# Fitting an antibody to the proline loop of a bacterial tautomerase-like protein

A proline, the first of two in a row, sits in a loop at the centre of this binding site and offers a rigid, nonpolar ring to pack against. The target is a bacterial tautomerase cis-CaaD-like domain-containing protein, and the binder is an antibody Fv. Every structure and binding effect described here is a computational prediction, not a measurement.

Target sequence: MPLYRCTTPVGTLDDTGRQRIAETITAIHCDLTGAPPTFVHVQFFDGPEPTLHGGIRAGRDATLTDRLIERCVREVGAIAGVEFSMRTTATNASSIFEGGRVFPEPGEEAAWLDAR

Starting design: VH: DVQLQESGPSLVKPSQTLSLTCSVTGDSITTEFWSWIRKFPGNRLEYMGYVDDEGTTAYNPSLKSRISITRDTSKNQYYLDLNSVTTEDTATYYCANVSGNYWGQGTLVTVSA VL: DIVLTQSPATLSVTPGNSVSLSCRASQSVGIFLHWYQQKSHESPRLLIKAASTRASGIPSRFSGSGSGTDFTLSINSVETEDFGMYFCQQIGTDNPTFGGGTKLEIK

Here is the predicted structure of the unmutated complex.
């Protein structure tokens, strides 16, 4: 499952802004990959720097990844009024780091989500 | 250029299985999500389901007991099987990608005794 | 299921005039609504994706707006090739649904 994480300084976003960003990231992902919108999950965090991270399935074309980053940085930045940095990683939960925690391995997702 | 073409019977008897093929040219079916959609007399459209880029399916709940969508990547084709048809399944059947920008020409299937 | 109600059912217009077509959802679908055109004996043609983004090759006289439950397709200066059926589709749930259509015909 594609998982995106949006980190902004406290006060950058309200609920409307978060909804718009989630919809925008979802629309970009679907446009580039052909996936339906219900495939995409977006999480929001507070942190000192505006960052975007996309956990996408392994085997995606590097050209597609570059287009994904370009569109997300441009369109999400316009919504939030800040300049984001962004990167992507292959969908292996143990290869994604957020908030100083390692994501769970496959089959451990329920316990990991409960610990957040 | 991506092109889609439906093929299969135009007439099916009640209680039989309706089987259709979508032939895709111009790209590999492993790069997209592929769907079946039907249009009933009176212009009502119904989304039937899709197969994703890994071969996993999702179906309209109203059809889930009767529908199967499969694919053959070596032939670049995907398929619709609809079991136990009735006259209410008479429709024009379309194959399309999930994004909705590529559609086949549509094939009319009539279910009649 | 999310019900999409399109109005009016039929819209008669003189070429050159502008029209707006309505699609209302029974529950919010965010921006995840597409608009299609279908002429007689043709396949549906994607016009607008995600409420407001024109699909590739679609003339600028077509535009979409709205979010949540209320959506509008606008056609500025209707041309003779624009007559036919128009459908909205929500893709914001695992069971996408279509509206009943609006027929655009010459006045």
């Amino acid at each position: 499952m594609p998982l995106y994480r949006c980190t902004t300084p406290v006060g950058t976003l309200d609920d409307t802004g978060r909804q718009r960003i989630a919809e925008t990231i979802t629309a970009i992902h679907c446009d580039l990959t052909g996936a339906p919108p219900t495939f995409v999950h977006v999480q929001f965090f507070d942190g000192p720097e505006p960052t975007l991270h996309g956990g996408i399935r392994a085997g995606r074309d590097a050209t597609l990844t570059d287009r994904l980053i370009e569109r997300c940085v441009r369109e999400v930045g316009a919504i939030a009024g800040v300049e984001f940095s962004m990167r992507t990683t292959a969908t292996n939960a143990s290869s994604i780091f957020e908030g100083g925690r390692v994501f769970p391995e496959p089959g451990e997702e329920a316990a990991w989500l409960d610990a957040r | 250029d991506v092109q889609l073409q439906e093929s299969g019977p135009s007439l099916v008897k009640p209680s039989q299985t309706l089987s259709l093929t979508c032939s895709v040219t111009g790209d590999s079916i492993t790069t997209e999500f592929w769907s079946w959609i039907r249009k009933f007399p009176g212009n009502r459209l119904e989304y039937m389901g899709y197969v994703d880029d890994e071969g996993t399916t999702a179906y309209n709940p109203s059809l889930k007991s009767r529908i199967s969508i499969t694919r053959d990547t070596s032939k670049n084709q995907y398929y619709l099987d609809l079991n136990s048809v009735t006259t209410e399944d008479t429709a024009t059947y379309y194959c399309a990608n999930v994004s909705g920008n590529y559609w086949g020409q549509g094939t009319l299937v009539t279910v009649s005794a | 299921d999310i019900v999409l109600t399109q109005s009016p059912a039929t819209l008669s217009v003189t070429p050159g005039n502008s029209v707006s077509l309505s699609c209302r959802a029974s529950q919010s679908v965010g921006i995840f609504l597409h608009w299609y055109q279908q002429k007689s004996h043709e396949s549906p043609r994607l016009l607008i994706k995600a409420a407001s983004t024109r699909a590739s090759g679609i003339p600028s006289r077509f535009s979409g707006s709205g979010s949540g439950t209320d959506f509008t397709l606008s056609i500025n200066s209707v041309e003779t090739e624009d007559f036919g059926m128009y459908f909205c589709q929500q893709i914001g749930t695992d069971n996408p649904t279509f509206g009943g259509g609006t027929k655009l015909e010459i006045k």

Numbering runs sequentially along each chain rather than following an antibody scheme. Binder residues are marked VH or VL, and unmarked residues belong to the target.

At the start, VH F33, VH Y50 and VH V98 surround P36, while VL F32 and VL I91 meet P37. VL also reaches the helix carrying E23 and D31, and acidic residues in CDR-H2 pair with R57 and R60. Each mutant is made from the running best and compared with it.

## The proline loop and its flanks

Is VH Y50F predicted to be the better binder? No, it is predicted to be comparable, so the starting design stays. The CDR-H2 tyrosine rests against P36, and phenylalanine keeps that contact while also reaching F39. The hydroxyl appears dispensable here.

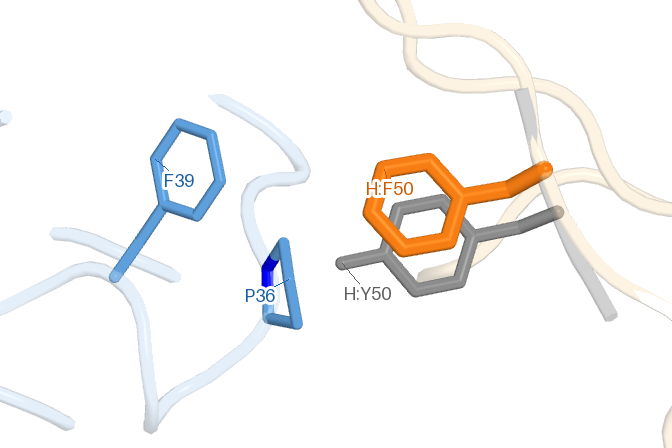
VH Y50F beside P36 and F39, with the old side chain in gray, the new one in orange and target residues in blue. Each close-up shows one of several predicted models, with close polar atoms joined by dashes; the description keeps to bonds found in a majority of the models.

Is VH S99N a stronger binder? No, it is expected to bind about as well, and it is not kept. This CDR-H3 serine only grazes C30 and G34. The longer asparagine hydrogen bonds to the C30 backbone and lies against G34, but the new bond may do little more than repay the cost of stripping water from the amide.

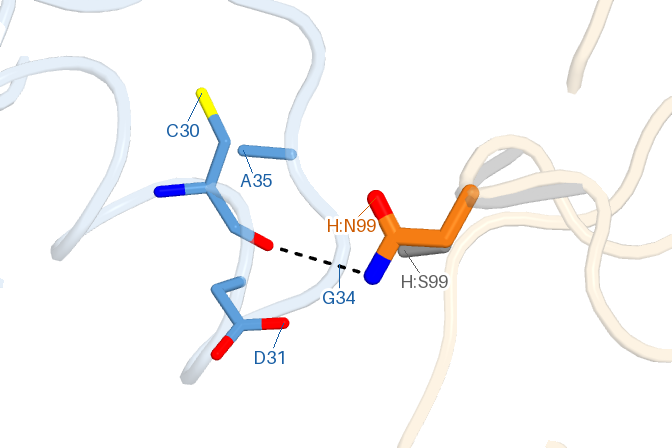
VH S99N near C30, D31, G34 and A35, with the old binder laid onto the new pose.

Is VL I31K good or bad news for binding? Bad news: predicted binding suffers greatly, and the isoleucine stays. In CDR-L1, that isoleucine leans on E23. Lysine could in principle pair with the glutamate, but the mutant has no reliably modelled position on the target, so contacts cannot explain the loss.

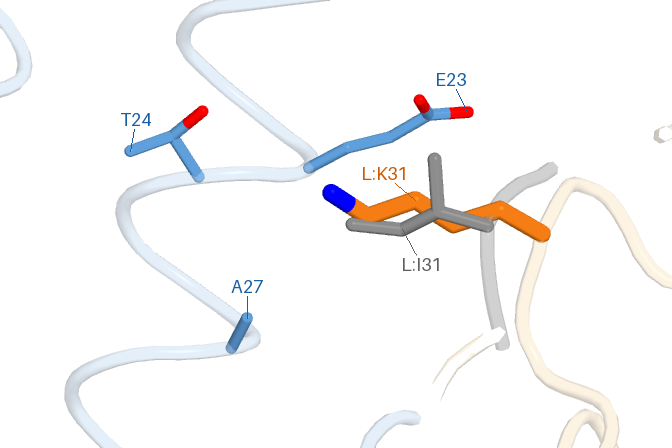
VL I31K with E23, T24 and A27.

How would VH D52Y change the binder's engagement with the target? It leaves predicted engagement about the same and is set aside. The CDR-H2 aspartate just brushes F39 and R57, whereas tyrosine settles against F39. Meanwhile, VH D53 loses its salt bridge to R60 and VH E54 stops packing against R57, so gain and loss may cancel.

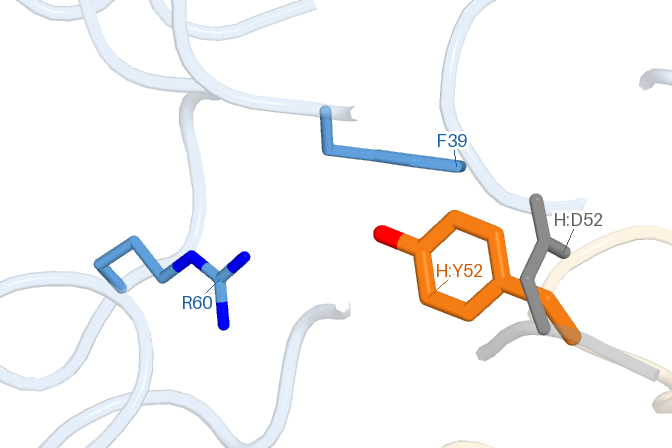
VH D52Y near F39 and R60, with the old binder laid onto the new pose.

Is VH V98F beneficial, detrimental or neutral? It is predicted to be beneficial, and this mutant becomes the running best. Both valine and phenylalanine at this CDR-H3 position contact P36. The partner is unchanged, but an aromatic face stacks well against a proline ring and plausibly covers it more fully than valine can.

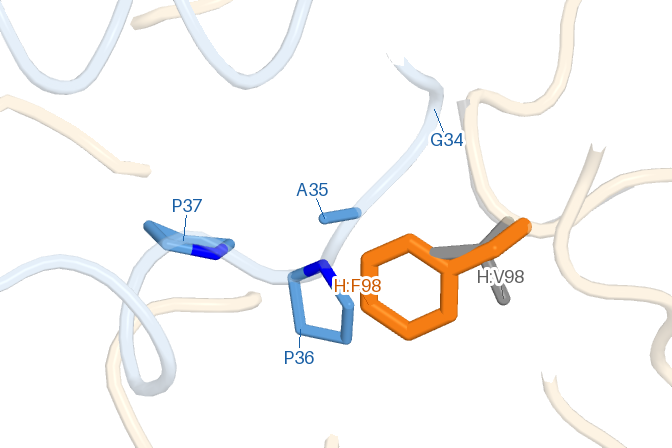
VH V98F with G34, A35, P36 and P37.

## The aromatic contacts and the arginine edge

Is VH F33M/VL F32E predicted to be the better binder? No, it is predicted to be far worse, and neither substitution is kept. In the running best, VH F33 of CDR-H1 covers A35, P36 and F39, and VL F32 of CDR-L1 covers E23, T26 and P37. The mutant cannot be placed on the target with confidence. Losing both rings and putting a negative charge near E23 could each hurt, but this pair cannot apportion the blame.

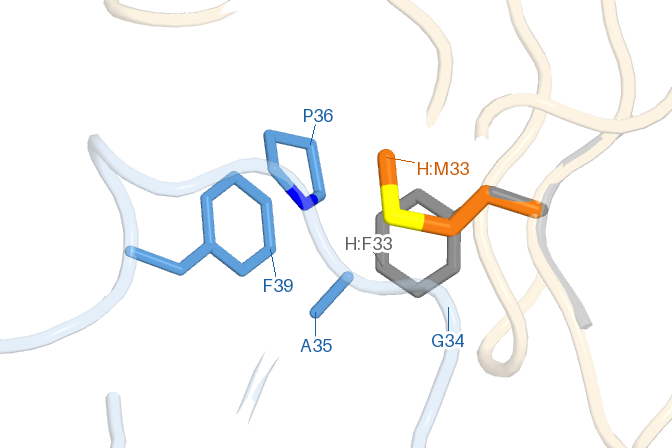
VH F33M near G34, A35, P36 and F39, with the mutant laid onto the earlier design's pose.

Is VL F32H a stronger binder? No, it is computed to be much weaker, so phenylalanine remains. Histidine still meets T26 and P37 but gives up the contact with E23. A smaller, more polar ring seems a poor replacement for one that spans the surface from helix to proline.

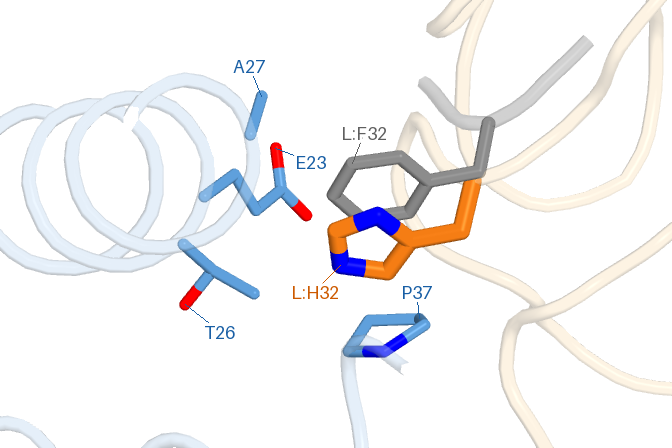
VL F32H with E23, T26, A27 and P37.

Is VH T31Y good or bad news for binding? The prediction is neutral news, and the running best stands. Threonine in CDR-H1 scarcely reaches T33, and tyrosine only skims T33, G59 and R60. The position probably lies too far out for added bulk to find a snug fit.

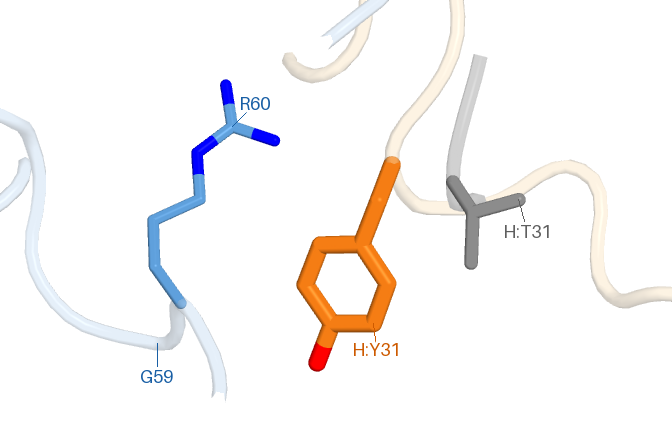
VH T31Y with G59 and R60.

How would VH D52Y change engagement now that VH F98 is present? It strengthens predicted engagement and joins the running best. In this background the aspartate forms a salt bridge with R57. Tyrosine trades that for glancing contact with R57 and R60, and VH E54 again loses its packing against R57. These contacts do not explain the gain, but the two tests show that a substitution can fare differently as the rest of the binder changes.

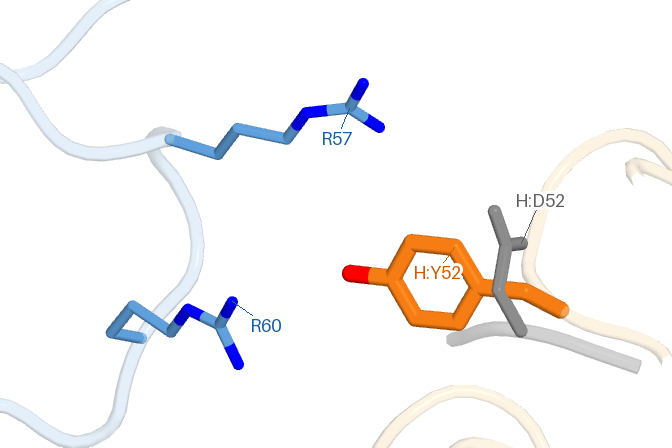
VH D52Y with R57 and R60.

Is VH F33W beneficial, detrimental or neutral? It is modelled as neutral and is not carried forward. Tryptophan keeps the phenylalanine's contacts with A35, P36 and F39 and adds G34. There appears to be room for a larger ring, though phenylalanine may already cover the surface that matters.

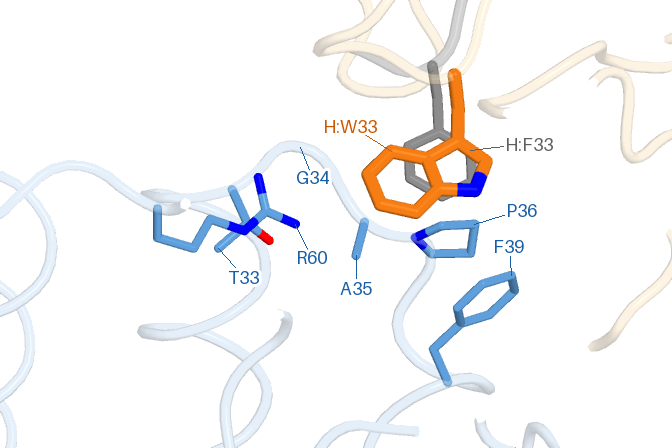
VH F33W with T33, G34, A35, P36, F39 and R60.

## The helix face

Is VL I31F predicted to be the better binder? No, it is predicted to be far worse and is dropped. Phenylalanine lies against E23 just as isoleucine does, yet across the interface VH Y50 loses contact with F39. The bulkier ring may disturb how the Fv sits. Together with the lysine result, this suggests a preference for a compact, nonpolar side chain.

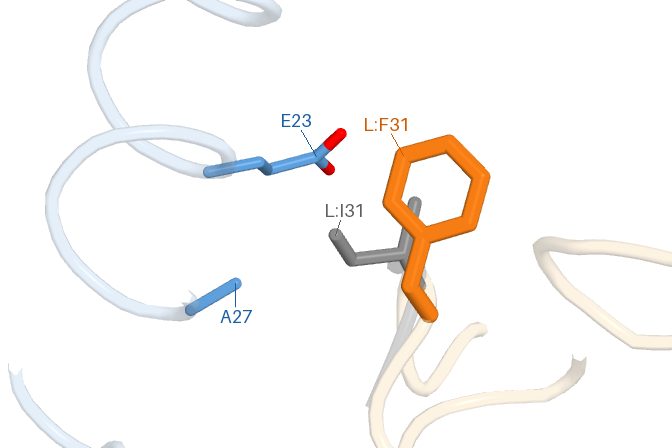
VL I31F with E23 and A27.

Is VH S99N/VL I91N a stronger binder? No, it is expected to bind about as well, and neither substitution is adopted. VH N99 again replaces the serine's faint contacts with a hydrogen bond to the C30 backbone and packing against G34. In CDR-L3, asparagine meets P37 as isoleucine does. Since VH S99N alone is neutral in the starting design, VL position 91 seems to tolerate a polar residue, although offsetting effects remain possible.

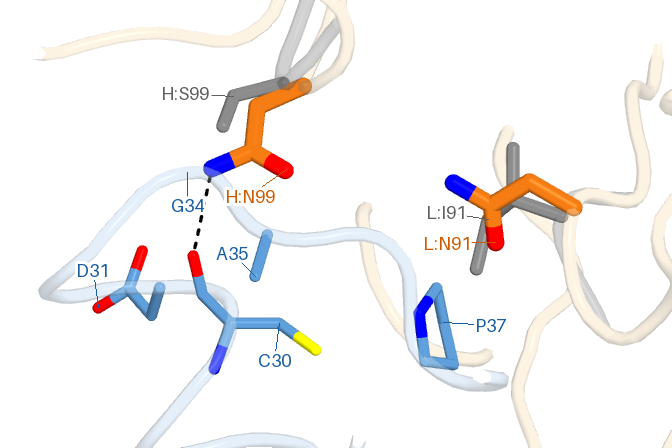
VH S99N/VL I91N with C30, D31, G34, A35 and P37.

Is VL F32Y good or bad news for binding? Bad news: computed binding falls sharply, and the mutant is discarded. Phenylalanine here touches E23, T26, A27 and P37, while tyrosine retains only T26 and P37. VH Y50 also loses F39. The only chemical difference is a hydroxyl, which suggests that this spot accepts extra length or polarity poorly.

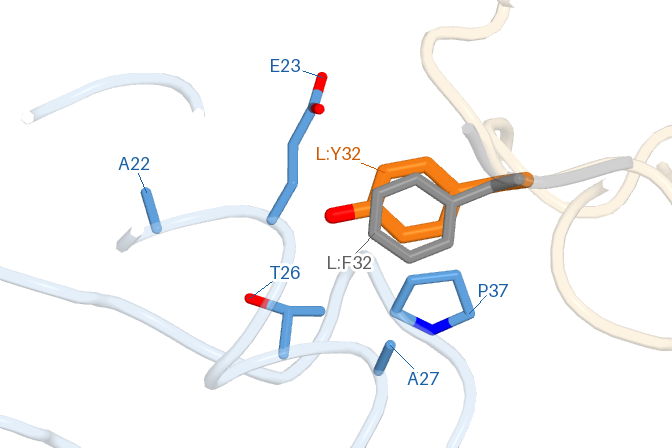
VL F32Y with A22, E23, T26, A27 and P37.

How would VL K49R change engagement with the target? It leaves modelled engagement essentially unchanged, so lysine stays. Either side chain at this framework position forms a salt bridge with D31, though with arginine VL F32 no longer rests on A27. The positive charge probably matters more than which residue supplies it.

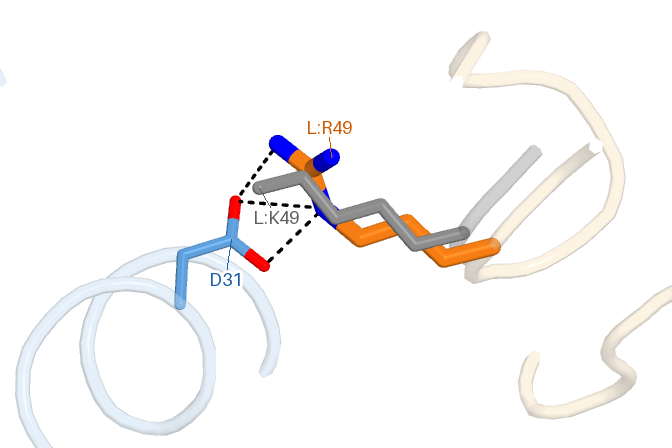
VL K49R with D31.

## Around the paired prolines

Is VH F98Q beneficial, detrimental or neutral? It is predicted to be detrimental, and VH F98 is retained. In the running best, phenylalanine lies across both P36 and P37, whereas glutamine reaches only P36. Valine and glutamine both trail phenylalanine, consistent with the prolines favoring a broad, flat, nonpolar partner.

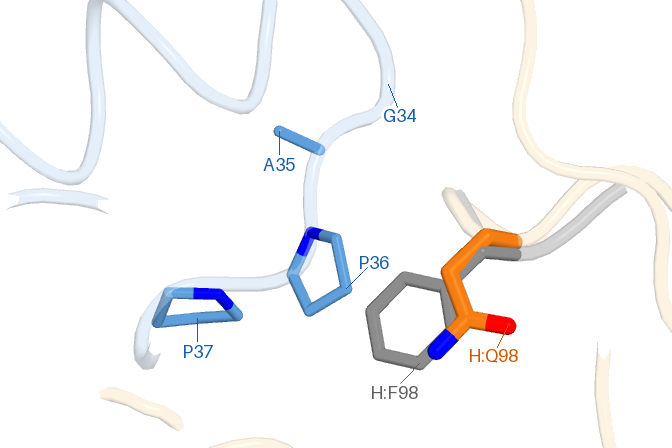
VH F98Q with G34, A35, P36 and P37.

Is VH G55R/VL I91V predicted to be the better binder? Yes, it is predicted to be better, and both substitutions enter the running best. Neither glycine nor arginine at VH position 55, in CDR-H2, holds a lasting contact with the target, and the shorter VL V91 still meets P37. The binder shifts on the target, with VH Y52 now packing against R57 and VH D53 losing its salt bridge to that arginine. The new seating may account for the gain, but neither substitution is tested alone, so neither can take the credit.

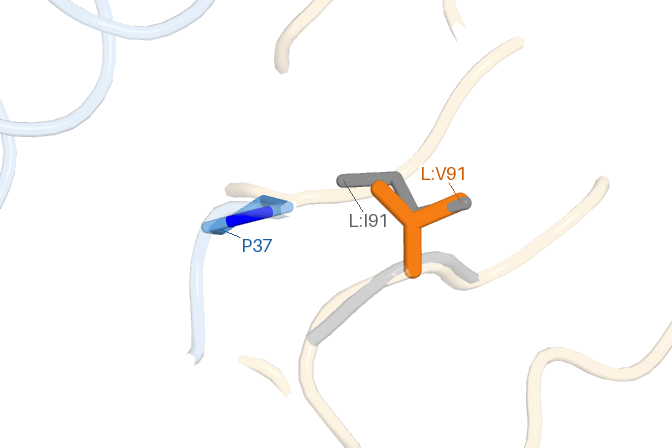
VL I91V beside P37, with the old binder laid onto the new pose.

Is VH F33W/VL F32N a stronger binder? No, it is predicted to be much weaker, and the running best is unchanged. Tryptophan again adds G34 to the contacts with A35, P36 and F39. Asparagine keeps P37 but lets go of E23, T26 and A27, and the binder moves. Because VH F33W alone is neutral in an earlier background, the loss of VL F32 is the likelier cause.

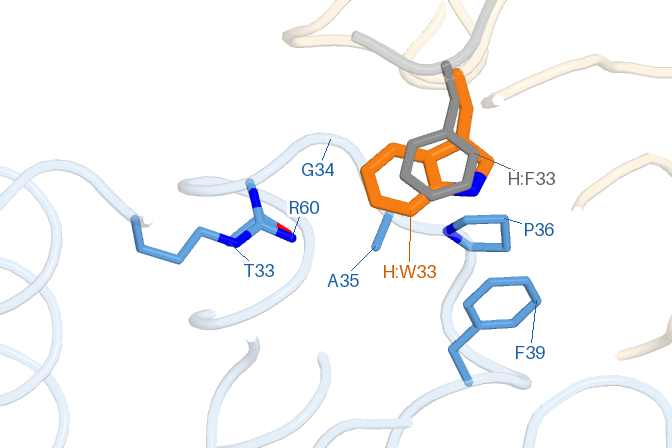
VH F33W shown against T33, G34, A35, P36, F39 and R60.

## The whole interface

The best design overall carries VH D52Y/G55R/V98F and VL I91V. It is predicted to bind far better than the starting design, and its interface is modelled with confidence.

Final design: VH: DVQLQESGPSLVKPSQTLSLTCSVTGDSITTEFWSWIRKFPGNRLEYMGYVYDERTTAYNPSLKSRISITRDTSKNQYYLDLNSVTTEDTATYYCANFSGNYWGQGTLVTVSA VL: DIVLTQSPATLSVTPGNSVSLSCRASQSVGIFLHWYQQKSHESPRLLIKAASTRASGIPSRFSGSGSGTDFTLSINSVETEDFGMYFCQQVGTDNPTFGGGTKLEIK

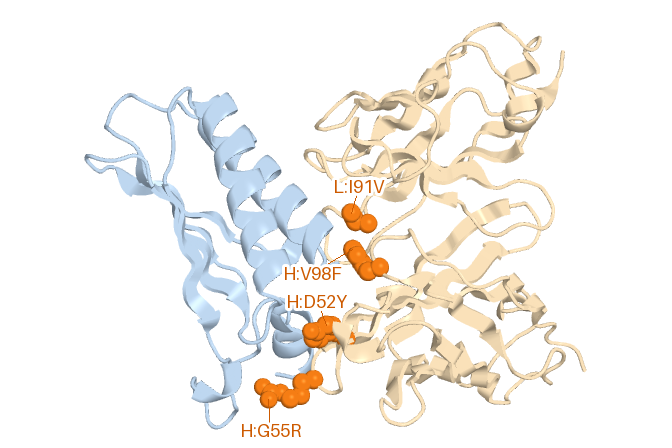
The whole final complex, with the target in pale blue, the binder in pale orange and the side chains that differ from the start as orange spheres.

What does this target want from a binder? The predictions favor aromatic rings around its prolines. VH F33 and VH Y50 cover P36 and F39, and VH F98 spans P36 and P37. Tryptophan serves about as well at VH position 33, as does phenylalanine at VH position 50, while VH position 98 does better with phenylalanine than with valine or glutamine.

Against the helix, the predictions favor keeping VL I31 on E23 and VL F32 stretched across E23, T26, A27 and P37. Nearby, VL V91 adds a small nonpolar contact with P37. Polar contacts complete the interface: a positive side chain at VL position 49 pairs with D31, the untested VL D94 hydrogen bonds to T38, and VH Y52 both packs against R57 and hydrogen bonds to it.

Extra bulk at VH position 31 and an extra hydrogen bond from VH position 99 bring no predicted gain. The changes most worth avoiding are in CDR-L1, where a charged or aromatic residue at VL position 31, or a more polar one at VL position 32, comes with a large predicted loss in every mutant tried.